User: The target is a bacterial C_GCAxxG_C_C family protein.

Target sequence: MAETAGGRERETEELVQLAVERAAHFYGVHKLCCSEAVIVTINQGFGGGLSPEAALQLGAGFCHGMGGAGCTCGALGGAVAAMGLLMGPHGKDGCKKKKFRALVREMHDRFRERFGATCCRVLSKKVKHDAKAHWANCLQLTSGGAEIAVRLLLAARPDLVDTADRDFLTGGNRL

Starting minibinder: GEEVFRARAFEDDGDVYAYFSRLSKDGDTKIVEMFRLASRKDAEEVRRRGARRMTEEEVRRLIARLKRALRRARRR

The two are predicted to dock like this:
């Protein structure tokens, strides 16, 4: 019993770390924007049910704080959309809308607590004039958004630990 | 310190990449380094070393060595 709980906790942590790395890879190597990287990582890694193309298209509008408007951060927006794929009230594996909205509120609040804000304008303020620093900042927001979302998803749906696509999460170009 | 360092490698479309991260006490992950590796042998070393806990200094030395190997491979 305790060993089983400890083993599940270790597996959960490993999957979270794999998702962090995979989202970072899509952002940094494939040059996907923050929202696209988060959505496609969670969709493909945890069975969101969309083709990679559909997941990328859903994320594209959130790039640069919704088309450059400067809010809301695409890493947060993409995470929320990805959570909808796995837990949203209209899916067969989802939860009721009130419970889902509470889960999304938790995602938002943890993101804000960790990074200090939810708007790109605020999050990027100190680095906006240095392209490399701006890129590095958004890398952390992207991987961190994926981290928070996957922790919340695995806590709410422990069954995902058993069905996660570890081959996708550890490598291979499966877009 | 209390921070845990992770080293991972994975393959994407024939290339290999390394990811080094730091896990804070609070469970938050920061990507310390990510870069393409010179060879699959380097990826195997990253996986082997990353199977065990690494100190910050061990991570820094490994990163430096891997980056030197990549620079040498590109000069040929």
């Amino acid at each position: 019993m305790a060993e089983t709980a400890g083993g599940r906790e270790r597996e959960t942590e490993e999957l979270v770390q794999l998702a962090v790395e995979r989202a970072a890879h899509f952002y940094g190597v494939h040059k996907l924007c923050c929202s696209e990287a988060v959505i496609v990582t969670i969709n493909q890694g945890f069975g969101g049910g969309l083709s990679p193309e559909a997941a990328l298209q859903l994320g594209a509008g959130f790039c640069h704080g919704m088309g450059g408007a400067g809010c809301t951060c695409g890493a947060l927006g993409g995470a929320v959309a990805a959570m909808g794929l796995l837990m949203g009230p209209h899916g067969k594996d989802g939860c009721k809308k009130k419970k889902f909205r509470a889960l999304v509120r938790e995602m938002h609040d943890r993101f804000r607590e960790r990074f200090g804000a939810t708007c790109c304008r605020v999050l990027s303020k100190k680095v906006k004039h240095d392209a490399k620093a701006h890129w590095a900042n958004c890398l952390q927001l992207t991987s961190g958004g994926a981290e928070i979302a996957v922790r919340l998803l695995l806590a709410a749906r422990p069954d995902l630990v058993d069905t996660a696509d570890r081959d996708f999460l550890t490598g291979g170009n499966r877009l | 310190g209390e921070e845990v360092f992770r080293a991972r490698a994975f393959e994407d479309d024939g290339d290999v990449y390394a990811y080094f991260s730091r896990l804070s006490k609070d469970g938050d992950t920061k990507i310390v380094e990510m870069f393409r590796l010179a060879s699959r042998k380097d990826a195997e070393e990253v996986r082997r070393r990353g199977a065990r806990r690494m100190t910050e200094e061990e991570v820094r030395r490994l990163i430096a060595r891997l980056k030197r190997a990549l620079r040498r491979a590109r000069r040929r």

All structures and changes in binding are computational predictions, unconfirmed by measurement.

What happens with Tyr17Ile and Asp28Phe in the binder?

Expert: This candidate is predicted to destabilize the complex greatly. Originally, Tyr17 rests against target His25 and Val29, and Asp28 forms a salt bridge with target Arg114. Losing the ring or the charge could matter, but the candidate cannot be placed reliably, so its contacts are unknown.

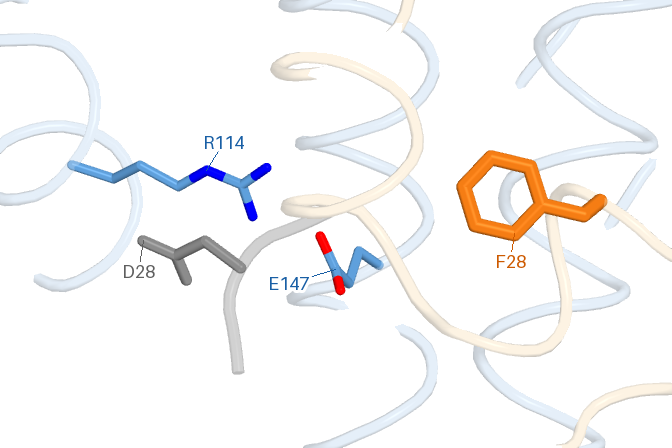
Asp28Phe overlaid on the earlier pose near target Arg114 and Glu147, with the old side chain gray, the new orange and target residues blue. These views use one predicted model apiece and draw its polar contacts as dashes; the text follows the consensus of the predictions, so the two can differ.

User: What about Asp12Ser with Thr29Lys?

Expert: Strong destabilization is predicted. Asp12 hydrogen-bonds to target His25 and His30, and Thr29 to target Gln17 and Glu147. Serine may be too short to reach the histidines, although no dependable binding arrangement emerges and neither mutation can be singled out.

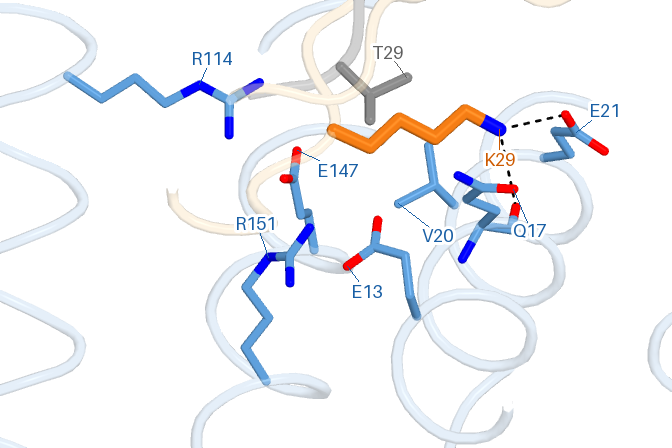
Thr29Lys near target Gln17, Val20, Arg114 and Glu147.

User: And Arg6Ser with Thr29Tyr?

Expert: Predicted stability is about the same, so the starting design stays. Ser6 trades arginine's salt bridges with target Glu14 and Glu21 for a hydrogen bond to Gln17. Tyr29 reaches target Glu13 and Val16, while binder Ser21 gains hydrogen bonds to target Gln17 and Glu21. Gains may offset losses.

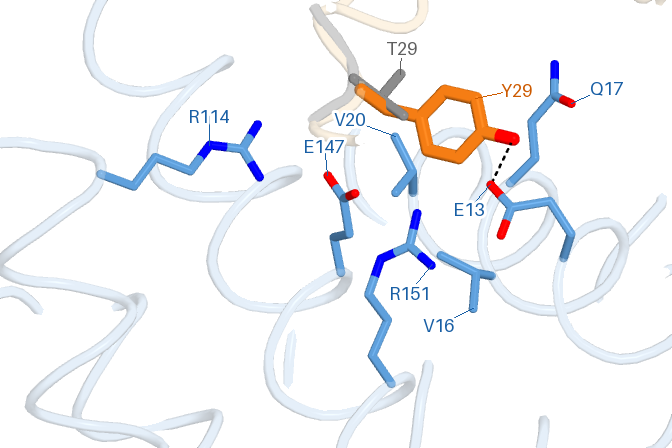
Thr29Tyr among target Glu13, Val16, Gln17 and Val20.

User: How do Asp28Glu and Thr29Gln fare?

Expert: They are predicted to stabilize the complex, giving the best design so far. On the binder's third strand, Glu28 keeps the salt bridge to target Arg114 without aspartate's close approach to negatively charged Glu147, probably easing repulsion. Gln29 retains the backbone hydrogen bonds to both, while its side chain now bonds to target Glu21.

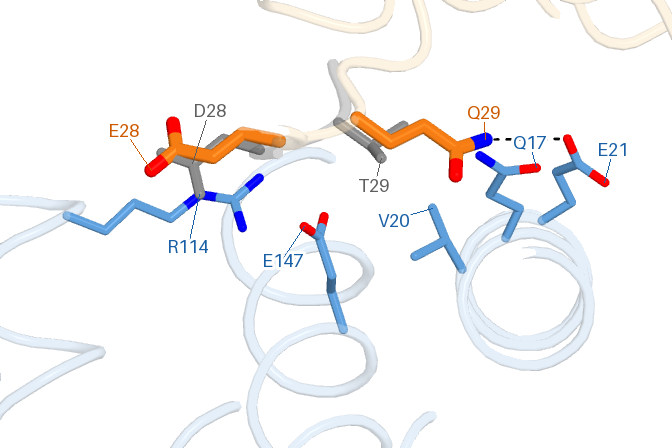
Asp28Glu and Thr29Gln with target Glu21, Arg114 and Glu147.

User: Building on that, what do Lys30Arg and Met34Gln do?

Expert: The pair is predicted to destabilize the complex severely. The binder shifts: position 30 leaves target Gln140 for a salt bridge with Glu13, and position 34 leaves target Ala24, Gly28 and Leu139 for Trp135. Binder Gly27 also loses its backbone hydrogen bond to target Arg151. The rearrangement may cost more than the new salt bridge provides.

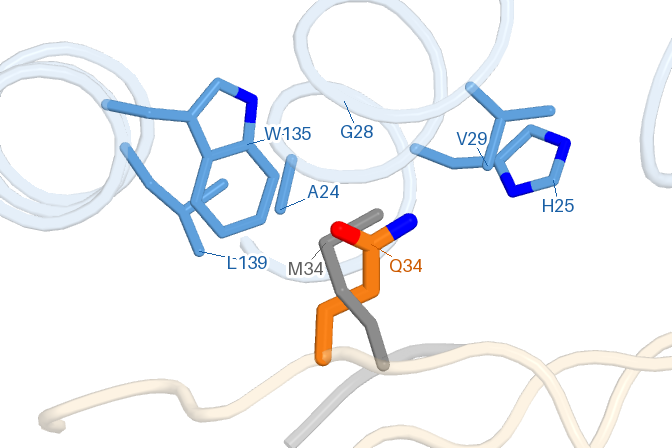
Met34Gln near target Ala24, Gly28, Trp135 and Leu139.

User: What about Glu28Ile with Lys30Pro?

Expert: The modelled complex is greatly destabilized, with no trustworthy placement of the binder. Isoleucine cannot keep the salt bridge to target Arg114. Proline replaces a lysine lying against target Gln140 and, lacking a backbone amide hydrogen, may disturb the strand.

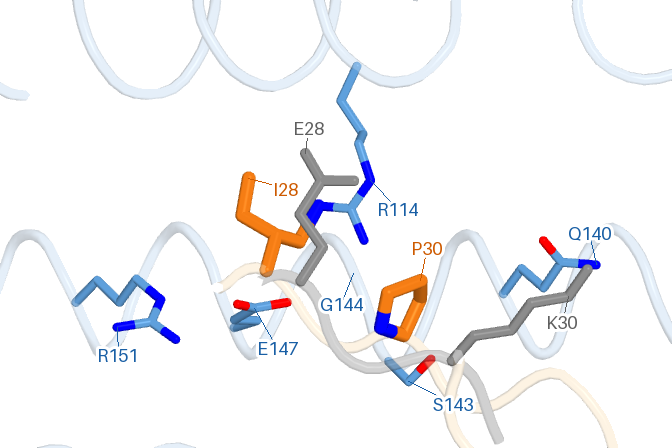
Glu28Ile and Lys30Pro near target Arg114, Gln140 and Glu147.

User: And Glu28Asp alone?

Expert: This reversal is predicted to destabilize the complex. The salt bridge to target Arg114 survives, but the shorter side chain again puts its charge near target Glu147. That supports repulsion as the explanation, and Glu28 stays.

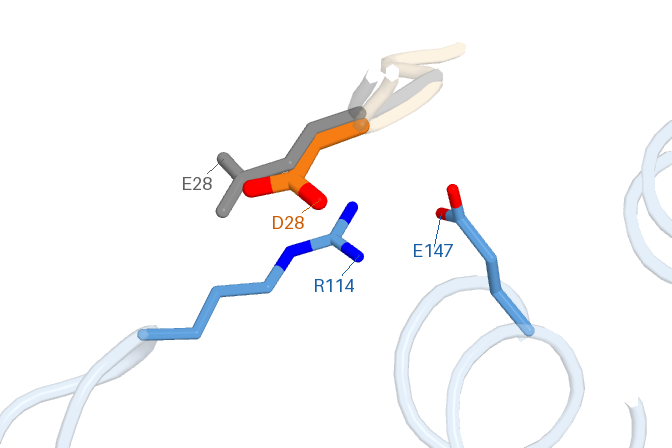
Glu28Asp beside target Arg114 and Glu147.

User: What comes of Phe10Ile with Val59Ala?

Expert: Stabilization is predicted, and both mutations carry forward. On the first strand, Phe10 touches target Arg22, His25, Thr170 and Gly171, whereas Ile10 sits against Glu21 and His25. A compact, branched residue may suit this strand better. Binder position 59, in the second helix, makes no lasting target contact either way, but its contribution cannot be separated out.

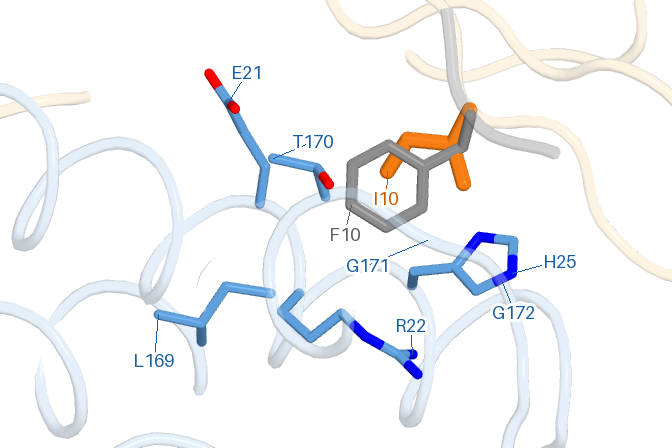
Phe10Ile near target Glu21, Arg22, His25 and Thr170.

User: How about Ala9Val and Gln29Ile?

Expert: They leave predicted stability essentially unchanged and are not kept. Val9 only grazes target Thr170. Ile29 keeps the backbone bonds and adds nonpolar contact with target Val16, perhaps balancing the polar links to target Glu21 that binder positions 29 and 6 lose.

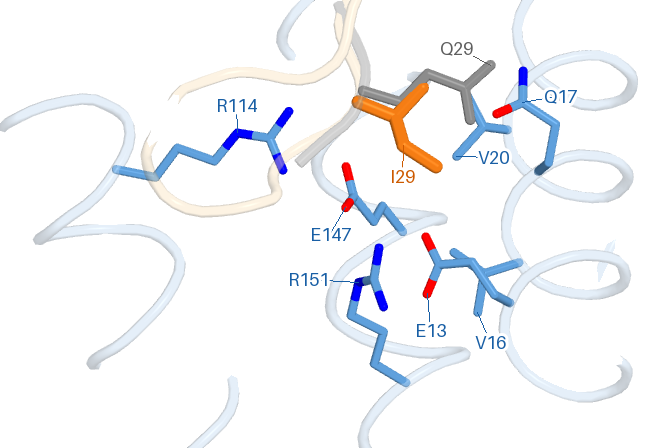
Gln29Ile among target Val16, Gln17, Val20 and Glu147.

User: And Gly27Lys with Met34Thr?

Expert: Little change in stability is expected, so the best design so far stands. Lys27 preserves the backbone bond to target Arg151 and adds a salt bridge to Glu9. Thr34 merely brushes target Trp135 and Leu139, where methionine makes fuller contact, so the effects may cancel.

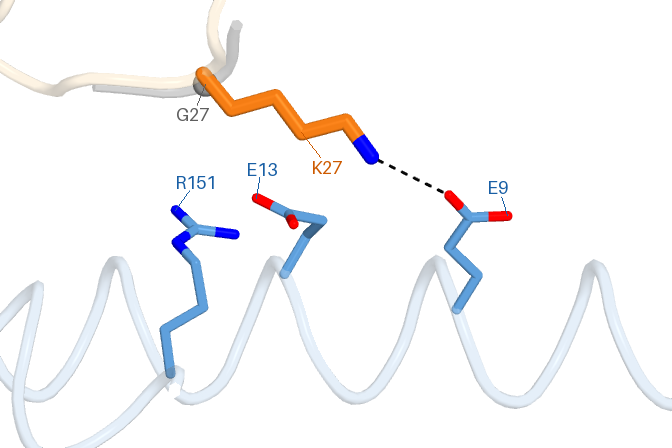
Gly27Lys with target Glu9, Glu13 and Arg151.

User: What do Asp12Tyr and Glu28Trp do?

Expert: They are predicted to destabilize the complex sharply. Tyr12 hydrogen-bonds to target His30 but no longer to His25. Trp28 lies against target Arg114, Glu147 and Ile148 without a salt bridge, and binder Arg6 loses target Glu21. Aromatic bulk seems a poor substitute for these polar interactions.

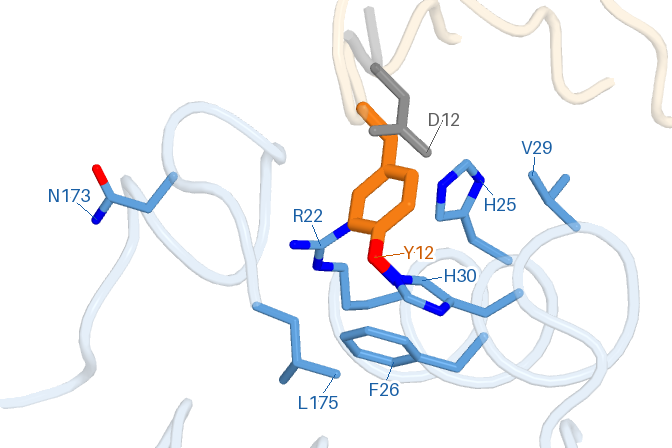
Asp12Tyr near target His25 and His30.

User: What about Arg6Lys with Lys30Asp?

Expert: A large destabilization is predicted. Lysine keeps the positive charge yet loses the salt bridge to target Glu21 and scarcely reaches Gln17, suggesting that arginine's length and broad tip matter. Asp30 exchanges contact with target Gln140 for a salt bridge to Arg114, and may also contribute.

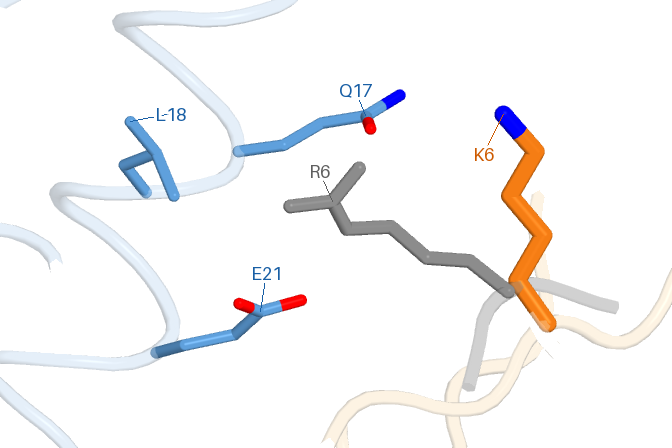
Arg6Lys near target Gln17, Leu18 and Glu21.

User: How does Met34Gln fare by itself?

Expert: It is predicted to stabilize the complex and joins the best design so far. Methionine's contacts with target Gly28, Trp135 and Leu139 give way to a hydrogen bond with the backbone of target Ala24, which may anchor the strand more precisely. The earlier result with Lys30Arg may therefore reflect that partner mutation, or the different residues at binder positions 10 and 59.

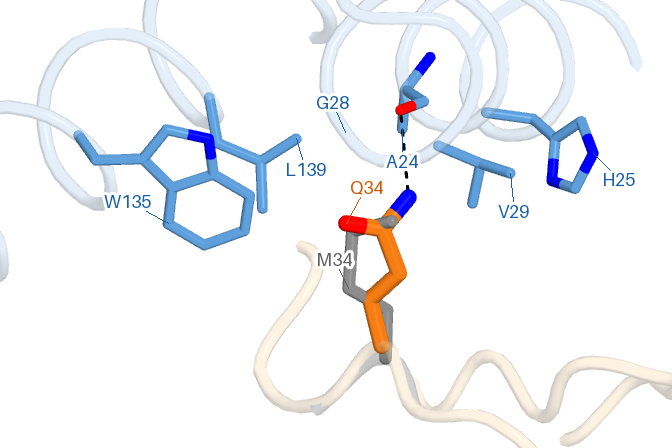
Met34Gln with target Ala24, Gly28, Trp135 and Leu139.

User: And Arg53Pro?

Expert: The prediction is a strongly destabilized complex. Arg53, in a loop, only skims target Gln17, and proline has no persistent contact, so direct interactions explain little. Binder Glu11 loses its backbone bond to target Gly172, hinting that proline's rigidity affects the wider fold.

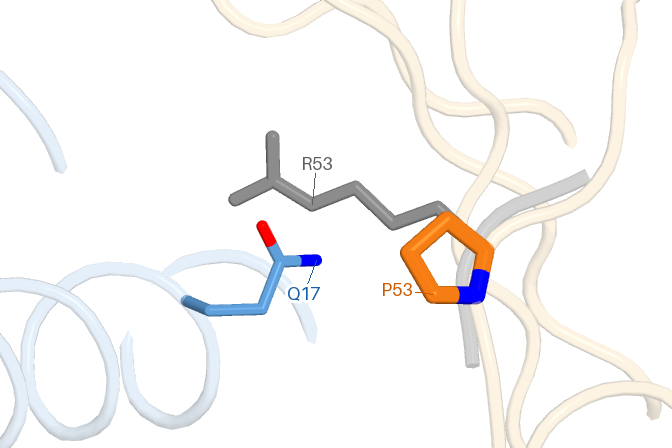
Arg53Pro with target Gln17.

User: What does Arg6Ser do alone?

Expert: It is predicted to destabilize the complex greatly. The salt bridges to target Glu14 and Glu21 vanish, leaving faint contact with Gln17. In the earlier, neutral candidate, Tyr29 may have compensated, though the rest of that binder also differs.

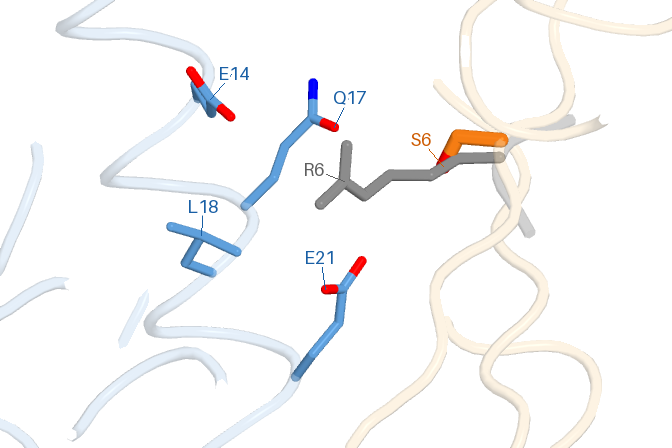
Arg6Ser near target Glu14, Gln17 and Glu21.

User: What about Asp12Gln?

Expert: Severe destabilization is expected. The longer, neutral glutamine gives up the hydrogen bonds to target His25 and His30 and bonds to the backbone of Glu21. The binder shifts, and its Arg6 loses target Glu14. New salt bridges from binder Arg8 and Asp13 apparently cannot make up for this.

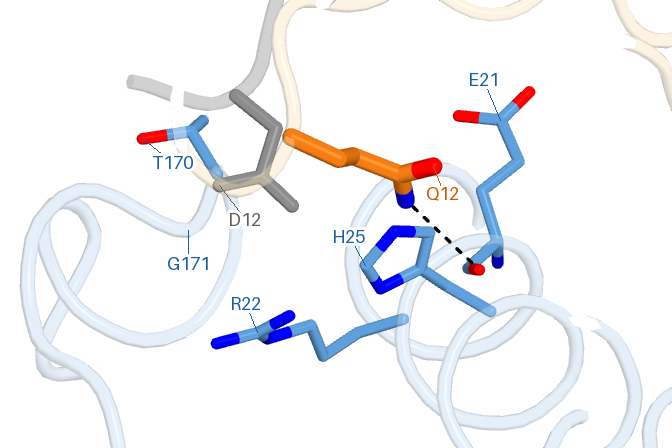
Asp12Gln near target Glu21, Arg22 and His25, with the old binder overlaid on the new pose.

User: And Asp12Gln together with Ile31His?

Expert: This candidate is predicted to destabilize the complex heavily, and its position on the target is uncertain. Ile31 nestles among target Val20, Ala24 and Leu139, a nonpolar patch that may suit histidine poorly. However, Asp12Gln alone is already very damaging, so histidine's effect remains unclear.

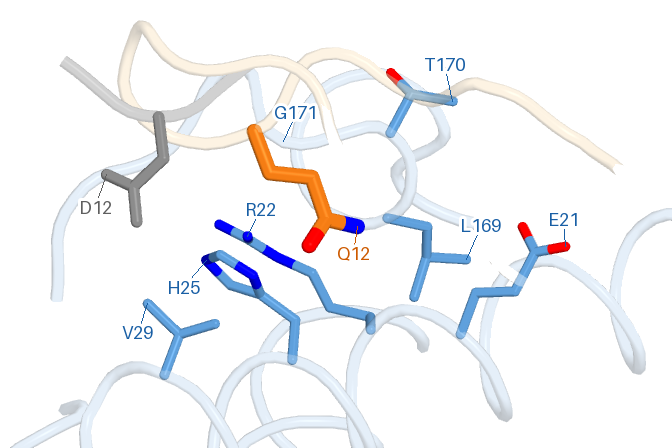
Asp12Gln near target Glu21, Arg22, His25 and Val29.

User: Which design is best overall, and what does this target want from a binder?

Expert: The best carries Phe10Ile, Asp28Glu, Thr29Gln, Met34Gln and Val59Ala, and is predicted to form a far more stable complex than the starting design.

Final sequence: GEEVFRARAIEDDGDVYAYFSRLSKDGEQKIVEQFRLASRKDAEEVRRRGARRMTEEEARRLIARLKRALRRARRR

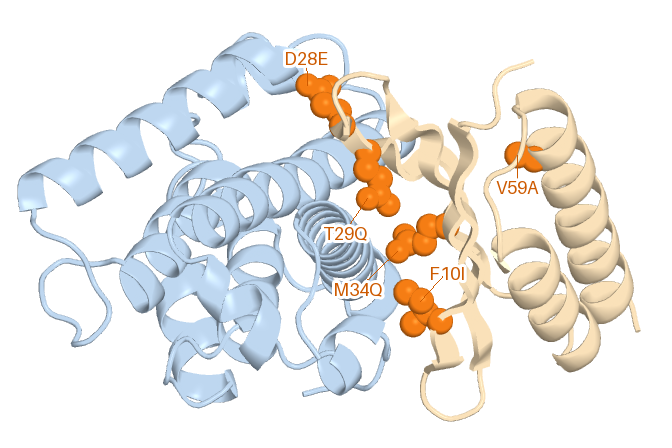
The whole final complex, with the target pale blue, the binder pale orange and mutated side chains as orange spheres.

On the binder's first strand, the predictions favor arginine at 6 for target Glu14 and Glu21, and aspartate at 12 for target His25 and His30. Isoleucine at 10 is favored together with alanine at 59. On the second strand, Tyr17 and Tyr19 both contact target His25, though neither is tested alone.

On the third strand, they favor glutamate at 28, reaching target Arg114 while clearing Glu147, and glutamine at 34 for the backbone of target Ala24. Binder Ile31 covers the nonpolar patch, with Lys30 against target Gln140. Position 29 looks more tolerant, since glutamine, tyrosine and isoleucine all preserve its backbone bonds.

The predictions argue against shortening Arg6, replacing Asp12 or putting proline at 53. Removing the charge at 28 or replacing Lys30 also looks risky, although that evidence comes only from paired mutations.